A nanobody against a bacterial cytochrome c

Our target is a cytochrome c from bacteria of the order Hyphomicrobiales, and the sequence we use may be just one domain of the protein.

The target sequence is: MSLLLAAGLVSASSASAQTQKEEHEEQKVTLRAIMSHLGAEYLRLTNALLIDDFKALQESAKAIEGHPLPDEIIAAIKDKLGKSFHGFERVDEESHRAAADLARRAAAKDIVGAAKAFGSLAQGCVSCHKQFRATLRPLSD

The binder is a nanobody of 113 residues, which starts as: DVQLVESGGGLVQPGGSLRLSCAASESISGIKLFAWYRQGPGEQRELVAVIWATGSALYADSVKGRFTISRDNAKNMVYLLMSNLRPEDTAVYYCNRNGGKPWGQGTQVTVSS

Computed backbone of the complex, before any changes:
């Protein structure tokens, strides 16, 4: 009780300064911000698939396929993963390949083929997160 | 190898606007990503905005809604339109492809009363 109240006064002053500093630093582009942006494209893709909007489906699939990480982010990932970086590259390439296939299926108006490619894309996303999210968490925050 | 030259910086008052330009020495139509970075006094360089070849763009939260990144493949230009500028936006701004190769000279933006 007393420590919390005393820490509250000091923490309020330190928390205010730390909160302003943390907000300033947290407003930079991070791996989390890039992945959240990619997630928004994924949601648009999902909606387009459900309503047979082949134009939107193709556009969203191309956006996901053509969404490379900035080299600074790639370098940080490579530094963190070391030898495991080759596995990251493989899963990333598989996910991009699935997005490319989805875009082709959308252009051909092949909704069943697009749904299969969507499943492959989802598997790639989950596989990457399952294998690497814990190790890369410090870069996300 | 594409060379990028930044320009358009200057001194502006708070609330003002600037458009930064990034001129490429050759065609940029095949380049998948461009980014603007900035480095304030005593700070590390930070990624401010990214534009992908698809036209999709991402912004740091501190500039979202005020800055707009764009690319003009016909003119081999990348732009950063900055509006409602604040003193905290004072920095040297850098344009780069695929983030993090040799940095150019940058262009100074100073926001002061």
């Amino acid at each position: 009780m007393s420590l919390l109240l005393a820490a509250g006064l000091v923490s309020a002053s330190s928390a205010s300064a730390q909160t302003q500093k943390e907000e300033h630093e947290e407003q930079k582009v991070t791996l989390r911000a890039i992945m959240s942006h990619l997630g928004a494209e994924y949601l648009r893709l999902t909606n387009a698939l459900l309503i047979d909007d082949f134009k939107a489906l193709q556009e969203s699939a191309k956006a996901i396929e053509g969404h490379p990480l900035p080299d600074e982010i790639i370098a940080a990932i490579k530094d963190k993963l070391g030898k495991s970086f080759h596995g990251f590259e493989r899963v990333d390439e598989e996910s991009h390949r699935a997005a490319a296939d989805l875009a082709r299926r959308a252009a051909a108006k092949d909704i069943v083929g697009a749904a299969k490619a969507f499943g492959s894309l989802a598997q790639g996303c989950v596989s990457c997160h399952k294998q690497f999210r814990a190790t890369l968490r410090p870069l996300s925050d | 190898d594409v060379q990028l030259v930044e320009s358009g910086g200057g001194l502006v008052q708070p609330g003002g606007s600037l458009r930064l330009s990034c001129a490429a020495s050759e065609s940029i139509s095949g380049i998948k990503l461009f980014a603007w970075y900035r480095q304030g006094p005593g700070e590390q360089r930070e990624l401010v905005a990214v534009i992908w070849a698809t036209g999709s763009a991402l912004y740091a939260d501190s500039v979202k809604g005020r800055f707009t990144i764009s690319r003009d493949n016909a003119k081999n230009m990348v732009y950063l339109l900055m509006s409602n500028l604040r003193p905290e936006d004072t920095a040297v701004y850098y344009c780069n492809r695929n983030g993090g190769k040799p940095w150019g000279q940058g262009t100074q933006v100073t926001v002061s009363s």

The site on the target has three parts: a loop from Glu25 to Val29, a helical face carrying Ala33, Ile34 and His37, and a stretch from Ala63 to Glu72 whose central loop holds Pro68 and Pro70. Numbering runs sequentially along each chain, with no antibody scheme. Every structure and outcome here is computed, not measured. Each variant is compared with its parent, the best design up to that point, and substitutions are always in the binder.

We begin with Trp52Tyr/Ala57Ser/Gly99Ser. In CDR2, Trp52 lies against the target's His37, His67 and Pro68 and hydrogen bonds to the Pro68 backbone, while Ala57 grazes His37. Gly99, in CDR3, grazes Asp71. Should these substitutions be adopted, the target is predicted to be held more weakly. The variant has no reliable pose, so we cannot read its contacts. Losing tryptophan's broad ring is a plausible cause, but either serine could contribute.

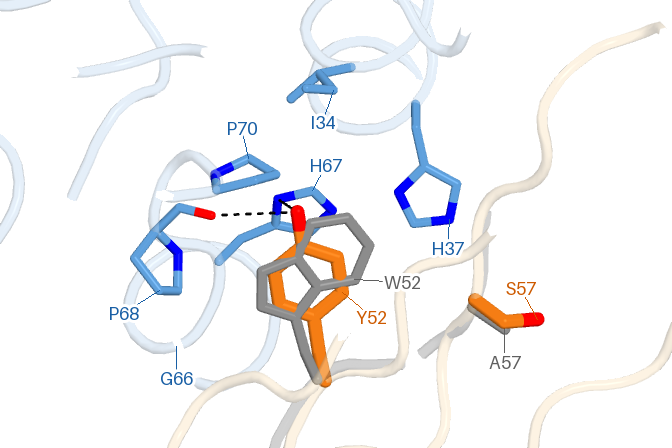
Trp52Tyr and Ala57Ser near target His37, His67 and Pro68, with old side chains gray, new ones orange and target residues blue. Each close-up shows one of several predicted models, with close polar atoms joined by dashes; only those that persist from model to model count as bonds in the text.

Next is Lys32Asp, in CDR1, where the lysine rests on the target's Pro68. If I had to sum up the prediction in a word, it would be worse. The binder cannot be placed with confidence. Aspartate is short and reverses the charge, so it may make a poor partner for a proline ring, especially with the target's acidic Asp71 and Glu72 on the same stretch.

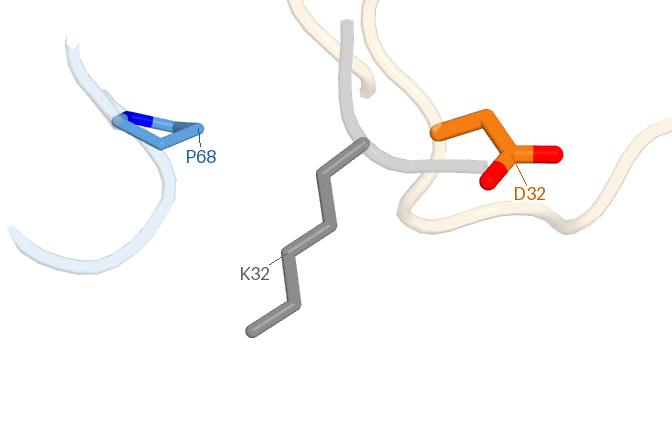
Lys32Asp beside target Pro68, with the variant laid onto the parent's pose.

Now take Leu33Ala/Thr54Gln/Ser56Thr. In CDR1, Leu33 contacts both target prolines, Pro68 and Pro70. In CDR2, Thr54 sits on Ala63, and Ser56 brushes His37 and Glu41. With these substitutions, the modelled binder holds the target far less firmly. No dependable pose emerges. Alanine is probably too short to span the prolines, though the three effects cannot be separated.

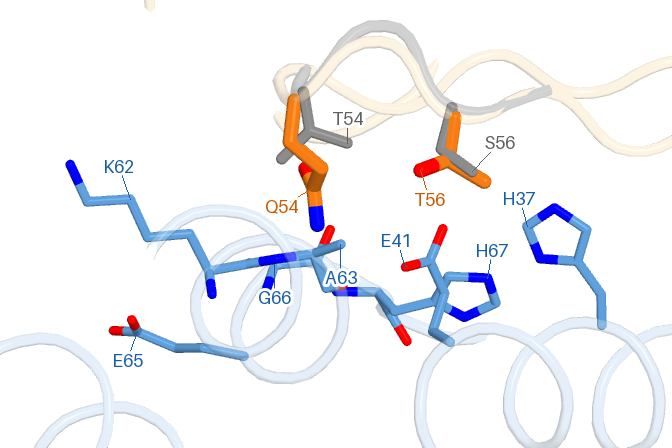
Ser56Thr and Thr54Gln near target His37, Glu41 and Ala63, overlaid on the parent's pose.

Leu33Lys/Thr54Pro/Lys101Arg changes the same leucine on the prolines and the threonine on Ala63, along with a CDR3 lysine that has no lasting target contact. If this variant is tested, it is expected to come out far behind the parent. Its placement is uncertain. A charge against nonpolar rings could be costly, and so could a proline that constrains the CDR2 backbone.

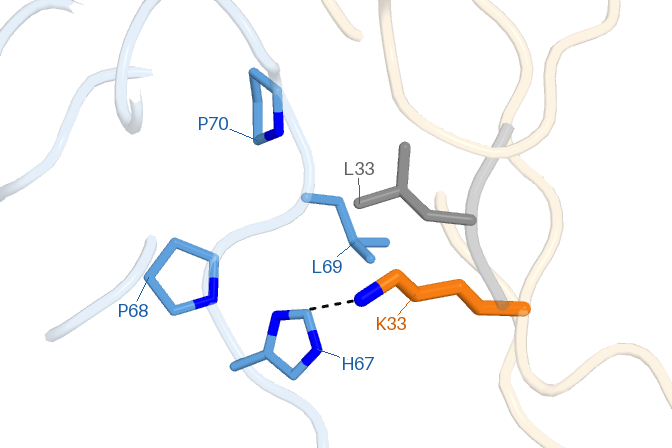
Leu33Lys beside target Pro68, Leu69 and Pro70.

Trp52Gln changes only the tryptophan that meets the target's His37, His67 and Pro68. Should it be adopted, the predicted hold becomes much weaker, and there is no trustworthy pose. Glutamine can still donate a hydrogen bond, so I infer that the large, flat indole surface matters in its own right.

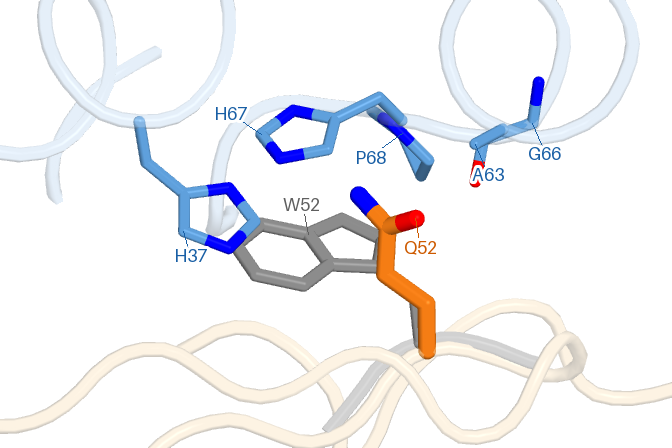
Trp52Gln near target His37, His67 and Pro68, overlaid on the parent's pose.

Trp52Tyr/Leu58Phe/Asn98Gln combines a change at that tryptophan with two others. Leu58, in CDR2, lies on the target's Val29, Ala33 and Ile34. Asn98, in CDR3, rests against Asp71 and hydrogen bonds to it, including backbone to backbone. In a word, the prediction is worse. The pose is unresolved, and no single substitution can be blamed, although both variants with Tyr52 have fallen behind.

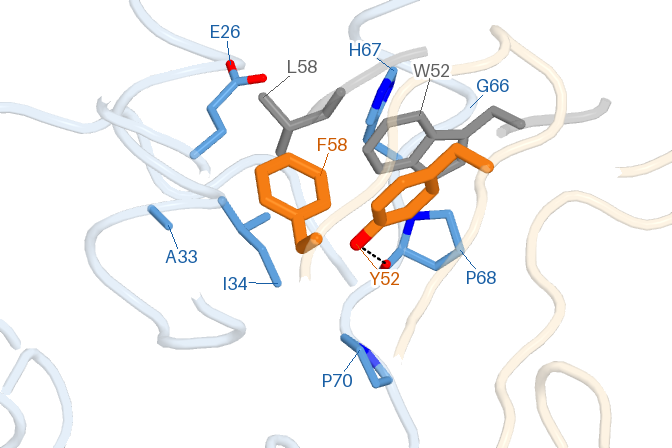
Trp52Tyr and Leu58Phe near target Ala33, Ile34, His67 and Pro68.

Thr54Ser removes one methyl group from the residue sitting on the target's Ala63. With it, the binder is predicted to hold the target more firmly, and this becomes the parent. Ser54 only brushes Glu41 and Ala63. Elsewhere, the binder's Lys32 gains contact with Gly66 and its framework Tyr37 with Glu72, while Asn98 gives up Asp71 for Pro68. The smaller side chain may let the binder settle a little differently.

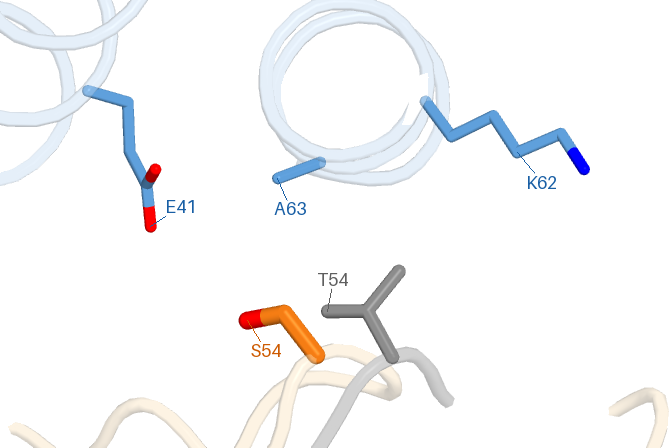
Thr54Ser near target Glu41, Lys62 and Ala63.

Leu33Phe puts an aromatic ring in place of the leucine spanning the target's Pro68 and Pro70. If tested, it is expected to finish well behind the parent. No convincing pose is found. Aromatic rings often stack well on proline, so the trouble here may be shape, with nonpolar character alone being insufficient.

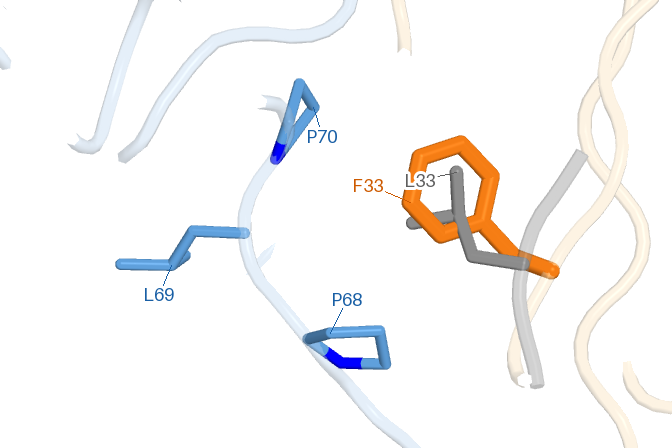
Leu33Phe beside target Pro68, Leu69 and Pro70.

Ser54Tyr enlarges the serine that lightly touches the target's Glu41 and Ala63. Should it be adopted, the target is predicted to be held far more weakly. Without a reliable pose, I can only suggest that this particular parent accommodates the ring poorly.

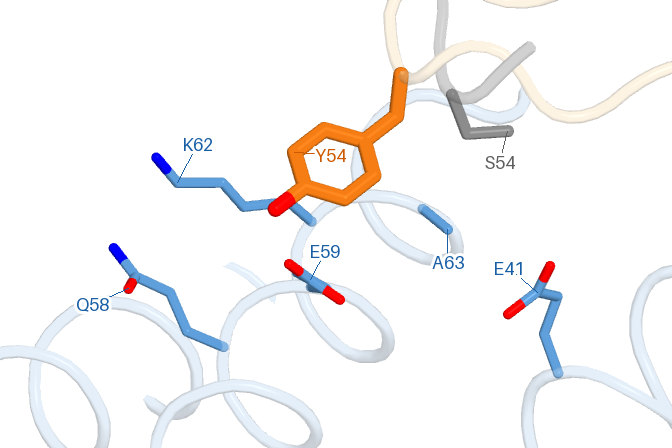
Ser54Tyr near target Glu41, Glu59, Lys62 and Ala63.

Leu58Val shortens the side chain lying on the target's Val29, Ala33 and Ile34. My one-word summary of the prediction is better, and we carry it forward. Val58 contacts Val29, Ala33 and His37. The binder's Val50 now meets Val29, and two backbone-to-backbone hydrogen bonds appear, from framework Leu47 to Val29 and from framework Asp61 to Glu26. Lys32 loses Gly66. A compact nonpolar residue probably lets the target's loop draw closer to the framework.

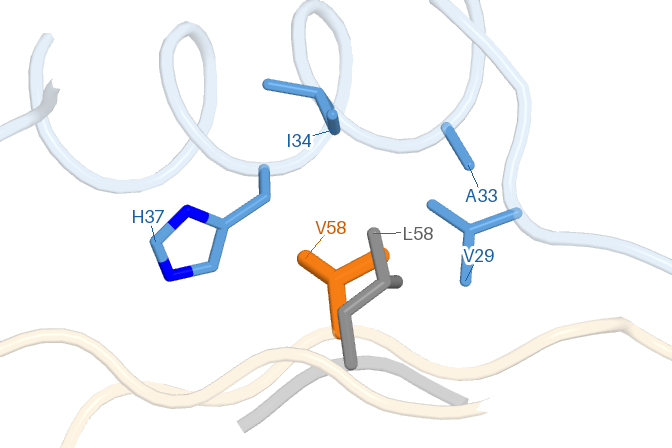
Leu58Val near target Val29, Ala33, Ile34 and His37.

We turn to Ser56Tyr, whose serine in this parent rests on the target's His37. With the tyrosine, the computed hold is far less firm. Tyr56 still meets His37, but Val58 shifts from His37 to Ile34, the Asp61 bond to Glu26 disappears, and the binder's Ser62 leaves Glu25. Val50 gains Pro70, and Asn98 bonds to the Leu69 backbone. The bulk may tilt the binder away from the Glu25 loop at a cost those gains do not repay.

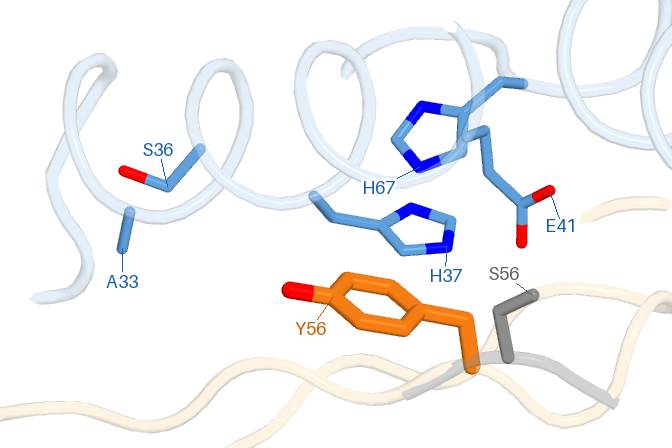
Ser56Tyr near target Ser36, His37 and Glu41.

Lys32Leu replaces the lysine on the target's Pro68 with a branched hydrocarbon. If tested, it is predicted to trail the parent by a wide margin, and its pose is uncertain. Since aspartate also does poorly, lysine's reach or positive charge may matter, though we see no salt bridge that would explain it.

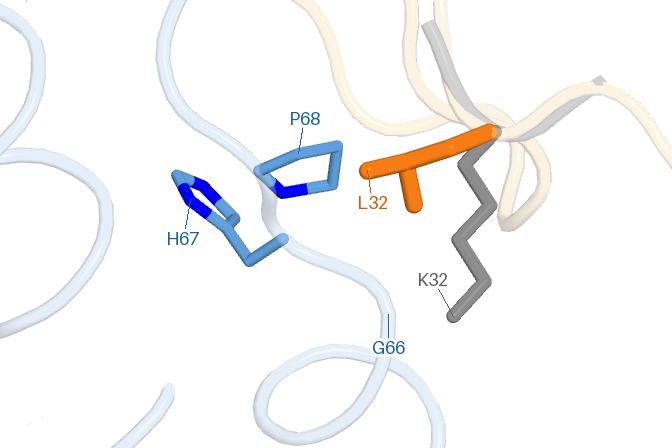
Lys32Leu near target Gly66, His67 and Pro68, overlaid on the parent's pose.

Leu33Arg returns to the leucine on the target's two prolines. Should it be adopted, the expected hold is much weaker. Again the model cannot settle on a pose. Every replacement tried here, alone or in company, does badly, which suggests that this patch suits both leucine's size and its nonpolar surface.

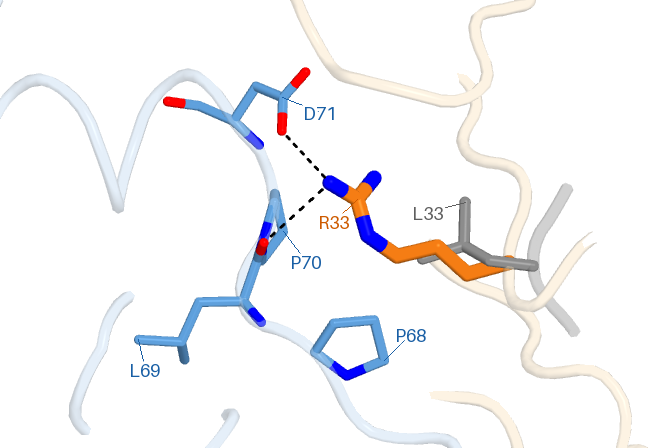
Leu33Arg near target Pro68, Pro70 and Asp71.

Now Ser54Tyr is made on the Val58 parent, where the serine sits on the target's Ala63. In a word, the prediction is neutral, and the parent stays. Tyr54 lies against Lys62 instead, and the binder's Gly100 loses a backbone hydrogen bond to Asp71. The contacts do not explain why the same substitution was so costly earlier, but tolerance here appears to depend on the rest of the binder.

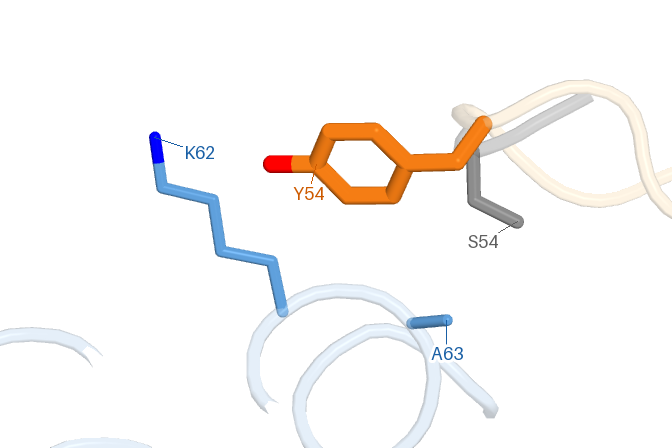
Ser54Tyr beside target Lys62 and Ala63.

In Ser56Gly/Asn98Gly/Gly100Arg, the outgoing Ser56 rests on the target's His37, Asn98 rests on Pro68, and Gly100 bonds through its backbone to Asp71. With these substitutions, the binder is predicted to hold the target more firmly, and we keep all three. Gly56 barely reaches His37, Gly98 makes a backbone-to-backbone hydrogen bond with Asp71, and Arg100 only grazes Asp71. Val58 adds Ile34, while Gly99 loses its bond to Asp71. The glycines may give the loops freedom to fit, but no substitution can be credited separately.

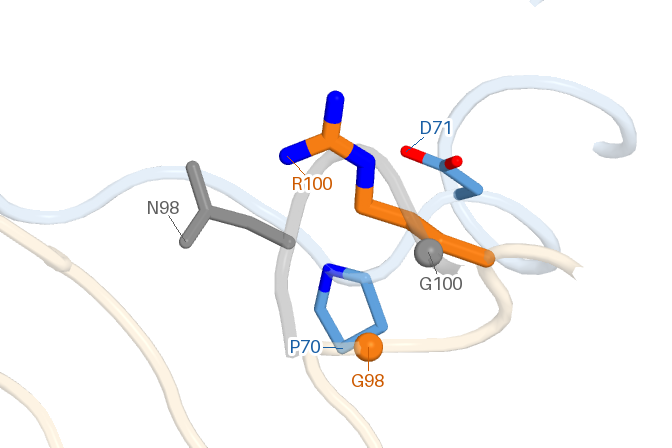
Asn98Gly and Gly100Arg near target Pro70 and Asp71, with the earlier binder laid onto the new pose.

That gives us the best design of the series, Thr54Ser/Ser56Gly/Leu58Val/Asn98Gly/Gly100Arg. It is predicted to bind far better than the starting nanobody, with a confidently modelled interface.

Its sequence is: DVQLVESGGGLVQPGGSLRLSCAASESISGIKLFAWYRQGPGEQRELVAVIWASGGAVYADSVKGRFTISRDNAKNMVYLLMSNLRPEDTAVYYCNRGGRKPWGQGTQVTVSS

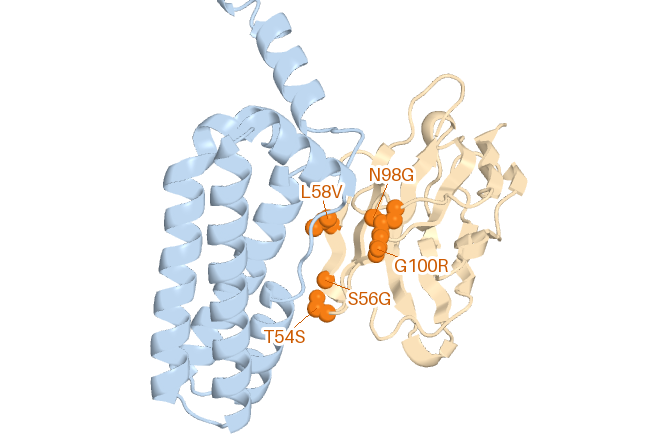
The final complex, with the target pale blue, the binder pale orange and side chains that differ from the start as orange spheres.

So what does this target want? Around its Pro68, the predictions favor keeping the binder's Lys32, Leu33 and Trp52, with the leucine extending to Pro70 and the tryptophan covering Ile34, His37 and His67. They favor a compact nonpolar valine at binder position 58, against the helix, and serine at 54, where tyrosine is at best neutral. Glycines at 56 and 98 and arginine at 100 are supported only as a set, with CDR3 meeting Asp71 through its backbone.

The framework also carries part of the modelled interface, although we have not varied it. The binder's Leu47, Asp61 and Ser62 pair backbones with the target's Val29 and Glu26, its Arg86 forms a salt bridge with Glu25, and its Tyr37 hydrogen bonds to Glu72. The predictions argue against aspartate or leucine at binder position 32, an aromatic or positive side chain at 33, a smaller residue at 52, and a bulky ring at 56.